# Designing a nanobody against the helical face of AcpP

This site on the putative acyl carrier protein AcpP from Magnetospira sp. poses a problem of mixed chemistry. Its helices present acidic side chains and a histidine beside exposed hydrocarbon. A binder has to cover the greasy surface while offering the polar groups partners to replace the water they lose.

Every structure and binding effect described here is computed, not measured.

Target sequence: MSQETMETEVRHLLAAIIDTDAAALTPEAAINSFPGWDSFAHMNIMMMLNETFQVPIDETTIIRCTSLSGILEMLKT

Starting nanobody (VHH) sequence: QVQLQESGGGLVQPGGSLRLSCAASGTTVSNRAMGWYRQAPGKERELVASIIPGDRTSYAESVEGRFTISRDNVKNTLYLQMNSLKPEDTAMYYCRDITTRSWGQGTQVTVSS

Co-folded model of the target and the binder:
């Protein structure tokens, strides 16, 4: 699977949760700084990451997945 | 074994509509991240629409307002309603199960006068 495919999919999945255009999500987009990415949205993002990519939900992953770049780094591992 | 079978493509005039279907077996479409991709000749596949658990959706800018992704959990089928079709929408369209990373074989959509 190409890295471009995964990044595109993650961007669109986040955009669906945050209710924004996927094109607006740069790698720096992050919790409490990107419009709509608040604590409630973040928990929904973590649930989506768990359901779709089997990311465990714990204190470590919740912190590491607080930005698009952080999510993409997590999915590489 | 996951199998995704697209149907509903064809030749249509500009301004027309088509509804694509993706019948799934070996997996379920309900409560999963699913998507539609397209690939025009000489181009890379691009994601045009996605749907996630809770039925929230996201669209590529080029199709926003014209395409609608949906699913029927009883029929285990993913849909793409394409309205106001343009020649630029001409492509092979693929269903994708993002969780299993599975692809369908594609259905051709051709928009030409």
């Amino acid at each position: 699977m190409s890295q471009e495919t995964m990044e595109t999919e993650v961007r669109h999945l986040l955009a669906a949760i945050i209710d924004t255009d996927a094109a607006a999500l740069t790698p720096e987009a992050a919790i409490n700084s990107f419009p709509g990415w608040d604590s409630f949205a973040h928990m929904n993002i973590m649930m989506m990451l768990n359901e779709t990519f089997q990311v465990p939900i714990d204190e470590t992953t919740i912190i590491r997945c607080t930005s698009l770049s952080g999510i993409l780094e997590m999915l590489k591992t | 074994q996951v199998q995704l079978q697209e149907s509903g493509g064809g030749l249509v005039q500009p301004g027309g509509s088509l509804r694509l279907s993706c019948a799934a077996s070996g997996t379920t479409v309900s409560n999963r991240a699913m998507g539609w991709y397209r690939q025009a000749p000489g181009k890379e596949r691009e994601l045009v629409a996605s749907i996630i658990p809770g039925d929230r959706t996201s669209y590529a800018e080029s199709v926003e307002g014209r395409f609608t992704i949906s699913r029927d959990n009883v029929k285990n089928t993913l849909y793409l309603q394409m309205n106001s079709l343009k020649p630029e929408d001409t492509a092979m369209y693929y269903c994708r199960d993002i969780t299993t990373r599975s692809w369908g074989q594609g259905t051709q959509v051709t928009v030409s006068s």

Numbering is sequential along each chain, not by an antibody scheme. Target residues are always labelled as such, and all others belong to the nanobody. Each mutant is made from and compared with the working design, the best sequence so far.

At the start, target Glu9 forms a salt bridge with Arg96 in CDR3 and a hydrogen bond with framework Tyr37, while Ile98 rests against it and target Phe53. In CDR2, Ile52 covers target Leu13, Ala16 and Ile17, and Ser58 hydrogen-bonds to target His12. Framework Leu47 lies along target Thr8 and His12.

## CDR2 and its neighbours along the target helix

Ser50 to Phe with Arg56 to Leu ranks worse than the starting design. Ser50 only grazes target His12 and Leu13, but Arg56 hydrogen-bonds to the backbone of target Ala16 and Ile17, which a leucine side chain cannot do. The mutant has no reliable modelled position on the target, so its new contacts are unknown.

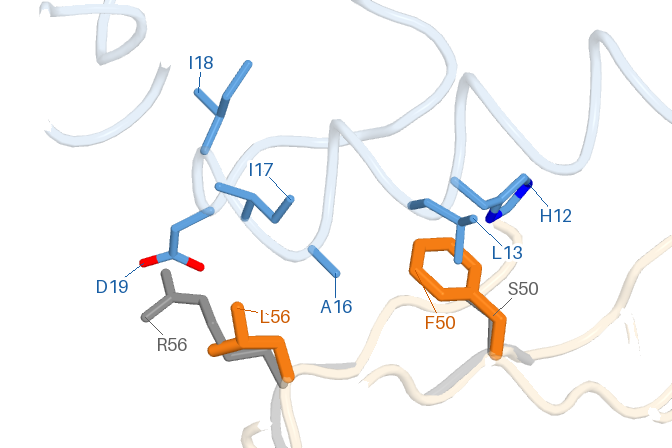
Ser50 to Phe and Arg56 to Leu on the earlier pose near target His12, Leu13, Ala16 and Ile17, with old side chains gray, new ones orange and target residues blue. In every panel, a dashed line is a polar contact in that particular model; a bond that most other predictions lack is treated as absent in the text.

With Arg56 to Phe and Thr99 to Lys, predicted binding is weaker. Thr99 skims target Glu51, Thr52 and Gln54, where a positive charge is chemically reasonable, while phenylalanine removes the charge and hydrogen-bond donors at 56. The latter seems the likelier cost, though the complex is too uncertain to show it.

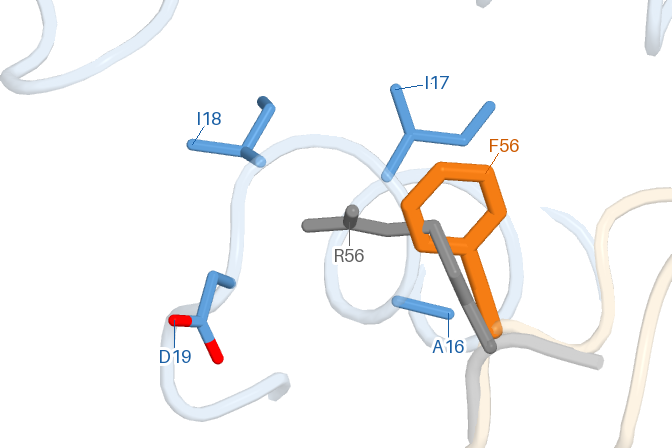
Arg56 to Phe on the earlier pose, beside target Ala16 and Ile17.

The mutant carrying Ala33 to Val, Thr57 to Ala and Ser58 to His is a poorer predicted binder. Ala33 in CDR1 sits against target Leu13, Ser58 against target His12 and Ala16, and Thr57 hardly reaches target Ala16. Enlarging two small contact residues may crowd the helix, but no dependable pose confirms this.

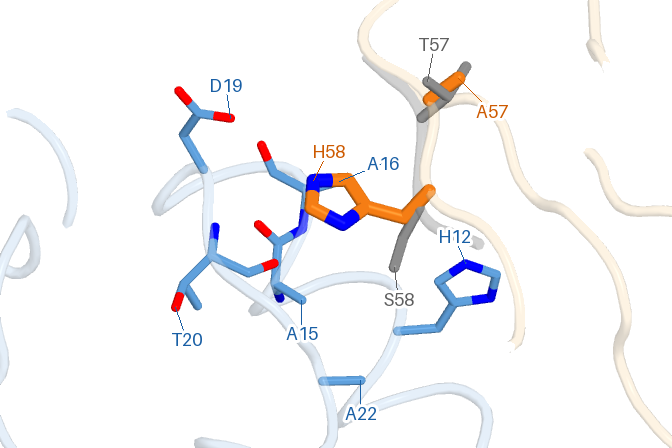
Ser58 to His and Thr57 to Ala near target His12, Ala15 and Ala16.

Arg32 to Asn, Ala33 to Val and Pro53 to Ser together rank far worse. Arg32 has no lasting contact and Pro53 only brushes target Glu51, so the old contacts do not explain so large a drop, and the new ones are unresolved. Extra bulk against target Leu13 or a change in loop shape could contribute.

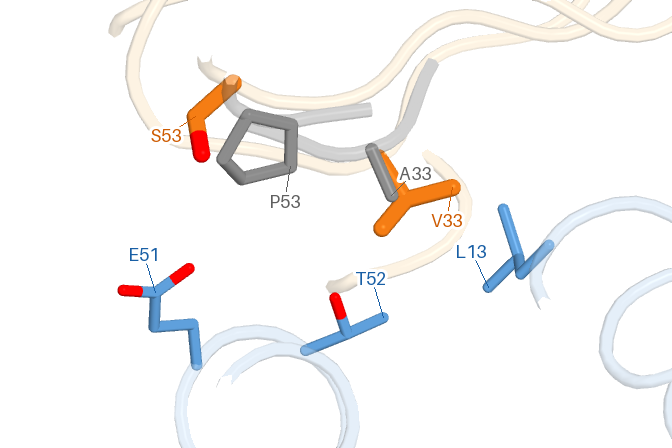
Ala33 to Val and Pro53 to Ser on the earlier pose, with target Leu13, Glu51 and Thr52.

Ser50 to Ala with Ser58 to Val is disfavored by the calculation. Both edits remove a hydroxyl, including the one at 58 that can partner target His12. The mutant cannot be placed with confidence, but losing that hydrogen bond is a plausible cause.

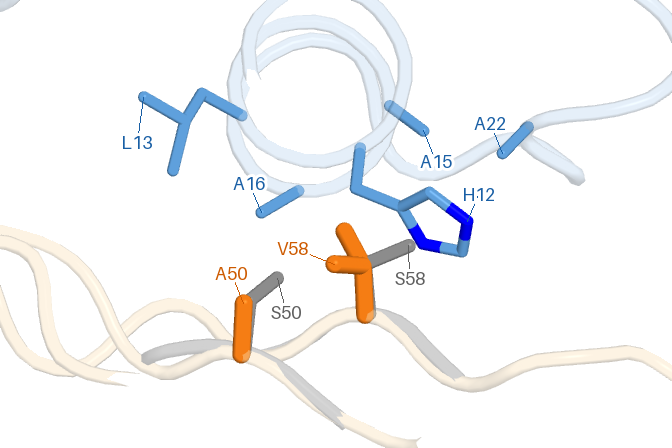
Ser58 to Val and Ser50 to Ala on the earlier pose, near target His12, Leu13 and Ala16.

After Ala33 to Ile and Ser58 to Met, the modelled interface deteriorates. Larger hydrophobic side chains replace small ones that already reach target Leu13 and His12, and no clear pose results. Added hydrocarbon helps only where there is room, which these positions may lack.

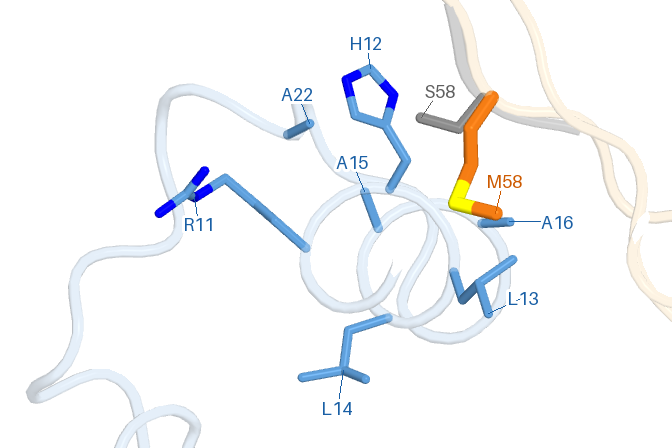
Ser58 to Met on the earlier pose, beside target His12, Ala15 and Ala16.

## CDR3 around target Glu9, and the interface rim

Pro53 to His, Ser58 to Asn and Ile98 to Tyr give weaker predicted binding. Asparagine is polar but may not reproduce serine's geometry at target His12, and tyrosine may be too bulky for the place Ile98 fills by target Glu9 and Phe53. Without a trustworthy pose, both remain guesses.

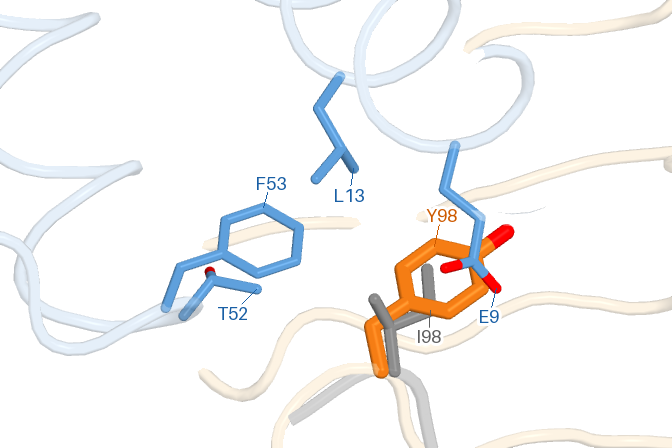
Ile98 to Tyr on the earlier pose, among target Glu9, Leu13, Thr52 and Phe53.

Pro53 to Ala, Ile98 to Met and Thr99 to Ser give stronger predicted binding, and all three enter the working design. Met98 keeps the contact with target Glu9 and trades target Phe53 for target Leu13. Ala53 makes no persistent contact, and Ser99 stays as peripheral as the threonine. Flexible methionine may settle more easily against the helix, although removing the proline could also matter.

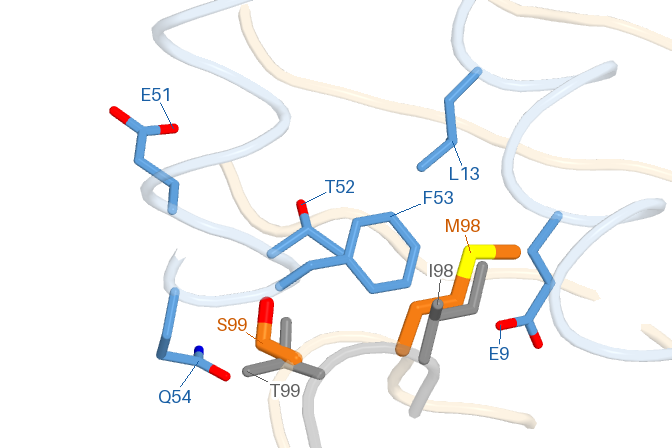
Ile98 to Met and Thr99 to Ser, with target Glu9, Leu13, Glu51 and Phe53.

Combining Ser58 to Asn, Arg96 to Met and Met98 to Asn makes a far poorer predicted binder. Methionine at 96 cannot keep the salt bridge to target Glu9, asparagine at 98 offers target Leu13 little hydrocarbon, and the partner of target His12 changes too. The pose is uncertain, but covering a carboxylate without its countercharge is likely to be costly.

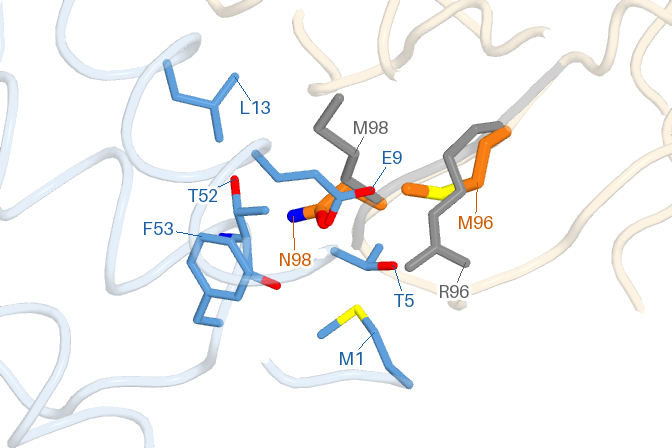
Met98 to Asn and Arg96 to Met on the earlier pose, near target Glu9 and Leu13.

Arg32 to Asn with Gly54 to Arg ranks worse. Neither position holds a contact with the target before or after. Elsewhere, Tyr37 loses its packing against target Glu9, which suggests an indirect effect that cannot be assigned to either edit.

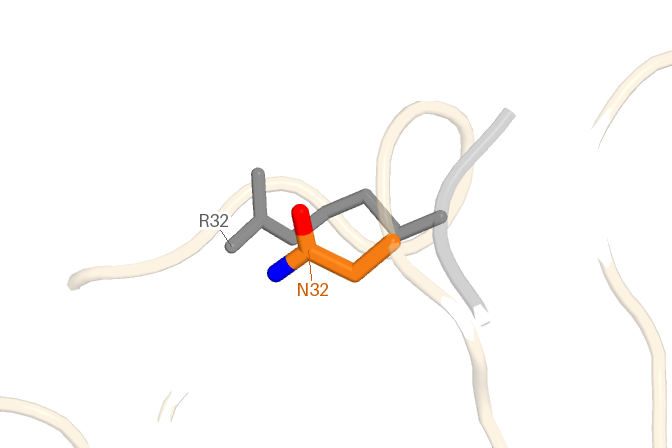
Arg32 to Asn, with no target residue close enough to draw.

## CDR2 over target Leu13, Ala16 and Ile17

With Ile52 to Val and Arg56 to Tyr, predicted binding is much weaker. Valine shortens the side chain spanning target Leu13, Ala16 and Ile17, and tyrosine replaces the cation that hydrogen-bonds to the backbone of target Ile17. Either could loosen this region, though the new contacts cannot be established.

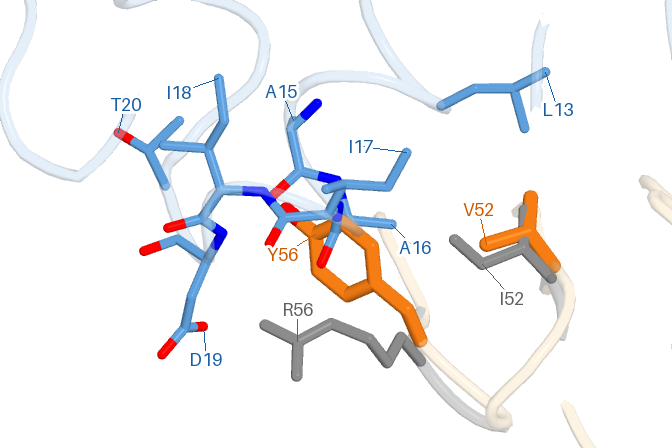
Ile52 to Val and Arg56 to Tyr on the earlier pose, over target Leu13, Ala16 and Ile17.

Ile52 to Asn, Arg56 to Met and Met98 to Ile are together strongly disfavored by the calculation. No reliable complex emerges. Isoleucine already fits at 98 in the starting design, so suspicion falls on the polar amide facing target Leu13 and Ile17 and on the lost charge at 56.

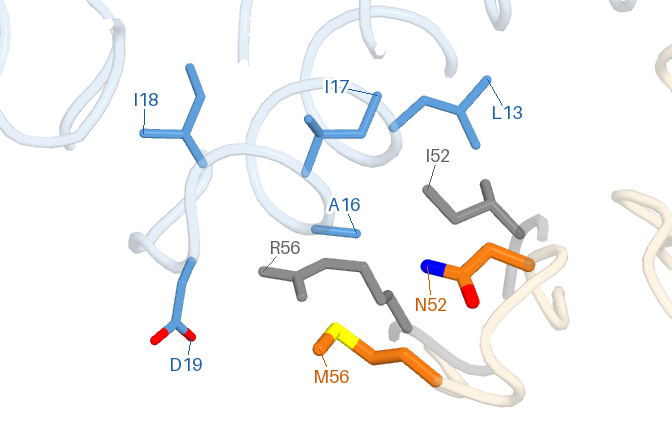
Ile52 to Asn and Arg56 to Met near target Leu13, Ala16 and Ile17.

The mutant with Ile52 to Leu, Tyr59 to Leu and Arg96 to Lys ranks far worse. Tyr59 has only a glancing contact with target His12. The other two edits keep the chemical class, but leucine branches differently over target Leu13, and lysine lacks the flat guanidinium that meets target Glu9. Shape may therefore matter, although the pose is too doubtful to say where.

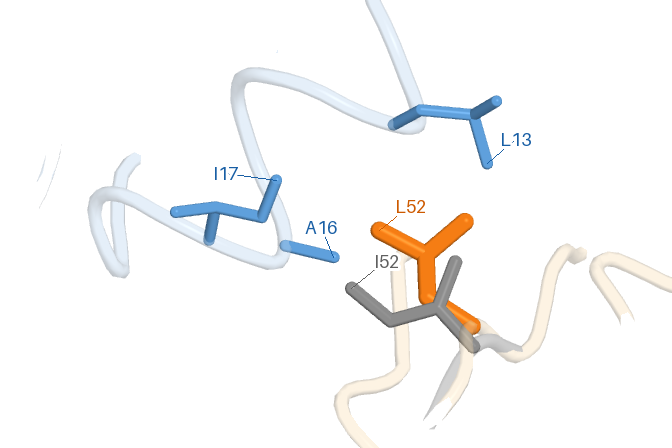
Ile52 to Leu on the earlier pose, against target Leu13, Ala16 and Ile17.

After Ile52 to Leu, Ser58 to Phe and Ser99 to Gln, the modelled interface deteriorates sharply. Ser99 has little contact to lose, whereas phenylalanine substitutes a large ring for the hydroxyl at target His12. That and the reshaped side chain at 52 are the likelier reasons why the mutant finds no convincing fit.

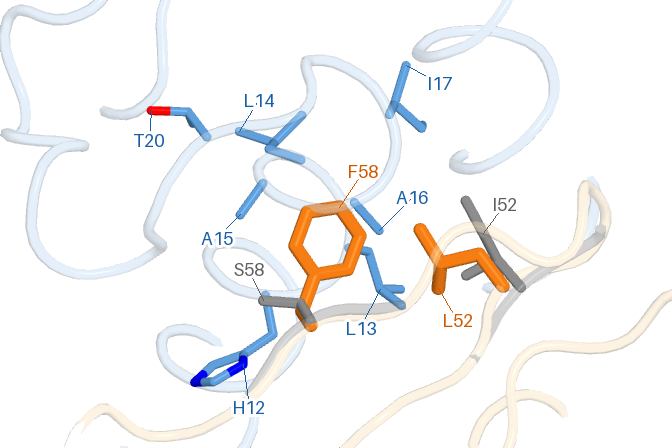
Ser58 to Phe and Ile52 to Leu on the earlier pose, with target His12, Leu13 and Ala16.

Arg56 to Ile, Ser58 to Met and Arg101 to Leu produce a much poorer predicted binder. Arg101 only skirts target Met1 and Phe53, but the other two residues supply hydrogen bonds to target Ile17 and His12. The new arrangement is unresolved; shedding polar partners and two positive charges probably suits this acidic surface badly.

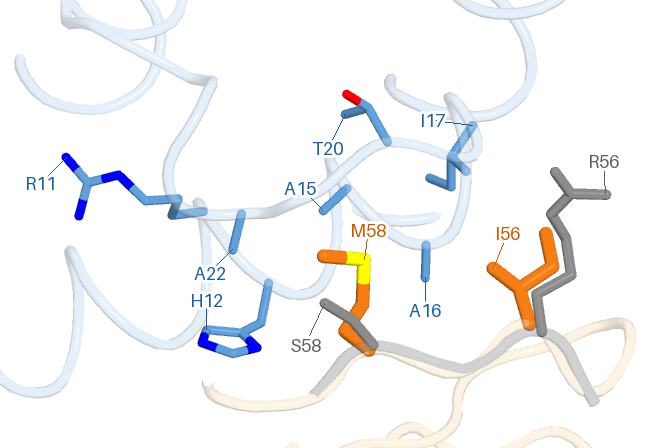
Ser58 to Met and Arg56 to Ile on the earlier pose, near target His12, Ala16 and Ile17.

For Arg56 to Leu, Thr57 to Ile and Arg96 to Asn, predicted binding is far weaker. Thr57 is marginal, while the arginines engage the backbone of target Ile17 and the carboxylate of target Glu9. Short, neutral asparagine cannot form that salt bridge, a likely contributor even though the mutant cannot be reliably positioned.

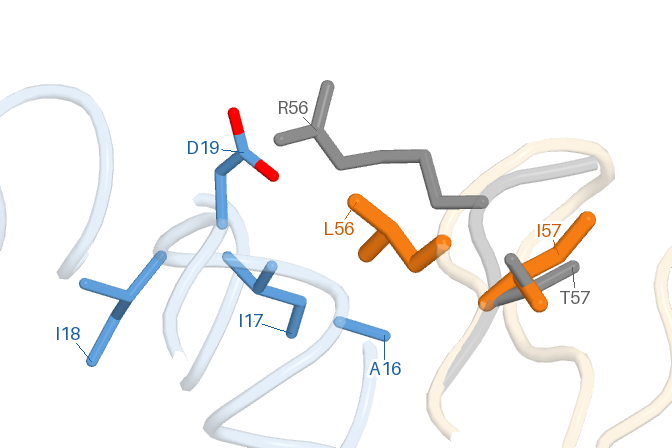
Arg56 to Leu and Thr57 to Ile on the earlier pose, beside target Ala16 and Ile17.

## The loops between target Leu13 and target Thr52

Arg56 to Lys, Met98 to Ile and Ser99 to Lys rank better and are carried forward together. Lys99 forms a salt bridge with target Glu51 and leans on target Thr52, both of which serine scarcely reaches. Ile98 keeps target Glu9 and Leu13 and adds target Thr52 and Phe53. Lys56 stays against target Ala16 but gives up the backbone hydrogen bond, and Leu47 loses contact with target Glu9.

The new CDR3 contacts plausibly outweigh these losses. The result also suggests that a positive, polar side chain at 56 matters more than that particular hydrogen bond, and that the earlier Lys99 mutant may suffer from its Phe56.

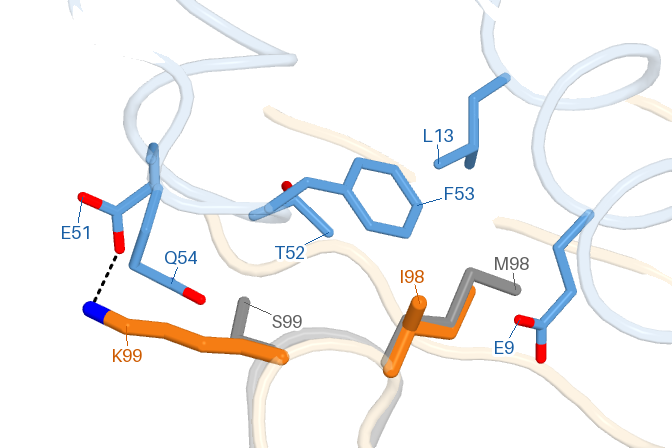
Met98 to Ile and Ser99 to Lys, with target Glu9, Leu13, Glu51, Thr52 and Phe53.

Ala33 to Val, Ile52 to Arg and Ile98 to Pro are heavily disfavored as a set. All three original residues touch target Leu13. The edits add bulk, put a charge on the hydrophobic patch and constrain the CDR3 backbone. Any of these could be responsible, and there is no credible pose to distinguish them.

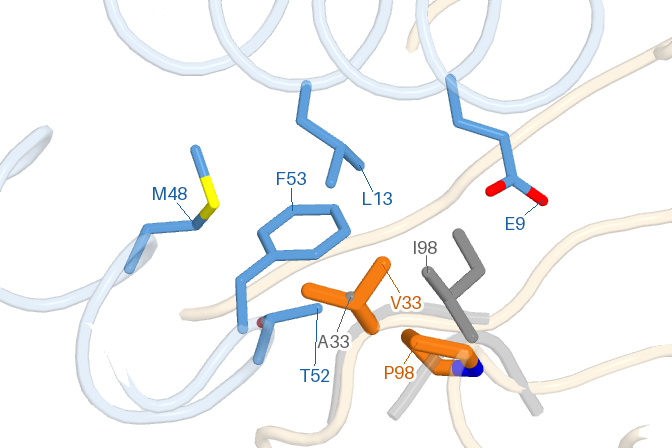
Ile98 to Pro and Ala33 to Val on the earlier pose, near target Glu9, Leu13 and Thr52.

With Gly54 to Arg and Ile98 to Met, the modelled interface improves, and both edits are kept. Arg54 lightly reaches target Phe40 and Asn44, where glycine has no contact. Met98 retains target Glu9 and Leu13 but releases target Thr52 and Phe53. Leu47 regains target Glu9, and Ile52 exchanges target Ala16 and Ile17 for target Met48. The gain may reflect a resettling of the interface. Neither edit is isolated, and Arg54 also occurs in a losing mutant alongside Asn32.

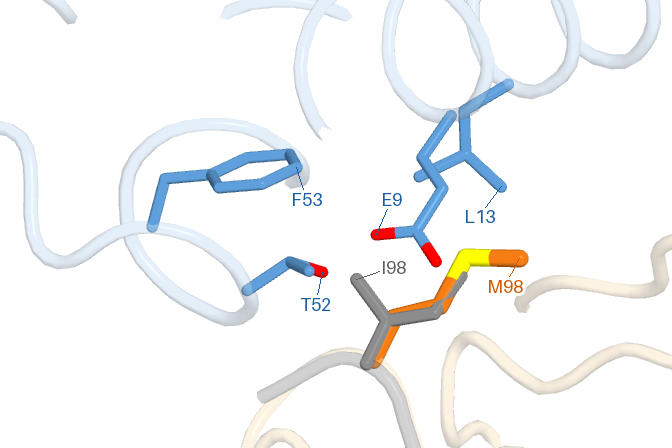
Ile98 to Met among target Glu9, Leu13, Thr52 and Phe53.

## The whole interface

This last mutant is the best design overall. It differs from the start by Pro53 to Ala, Gly54 to Arg, Arg56 to Lys, Ile98 to Met and Thr99 to Lys. It ranks far better than the start, though its predicted interface carries only moderate confidence.

Final sequence: QVQLQESGGGLVQPGGSLRLSCAASGTTVSNRAMGWYRQAPGKERELVASIIARDKTSYAESVEGRFTISRDNVKNTLYLQMNSLKPEDTAMYYCRDMKTRSWGQGTQVTVSS

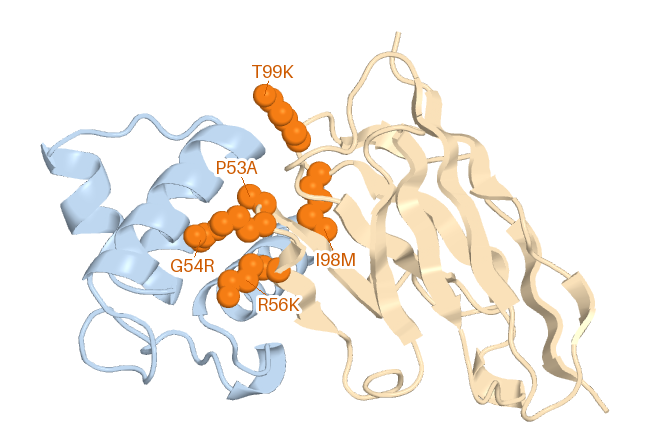
The final complex, with the target pale blue, the nanobody pale orange and side chains that differ from the start as orange spheres.

The predictions favor a closely fitted hydrophobic centre on target Leu13: small Ala33, isoleucine at 52, and methionine or isoleucine at 98. Around it they favor specific polar partners, with Arg96 and Tyr37 at target Glu9, the small hydroxyl of Ser58 at target His12, and Lys99 at target Glu51. Position 56 suits lysine or arginine. Leu47 adds framework packing but, like Tyr37, is never varied. Glu44 and Glu64 remain near the like charges of target Glu4 and Asp21, at an untested cost.

Because every mutant combines edits, the cautions rest on recurring patterns. The predictions disfavor enlarging Ala33 or Ser58 and putting a hydrophobic or aromatic residue at 56. Above all, they favor keeping Ile52 and Arg96, since every mutant that replaces either, even conservatively, ranks far worse.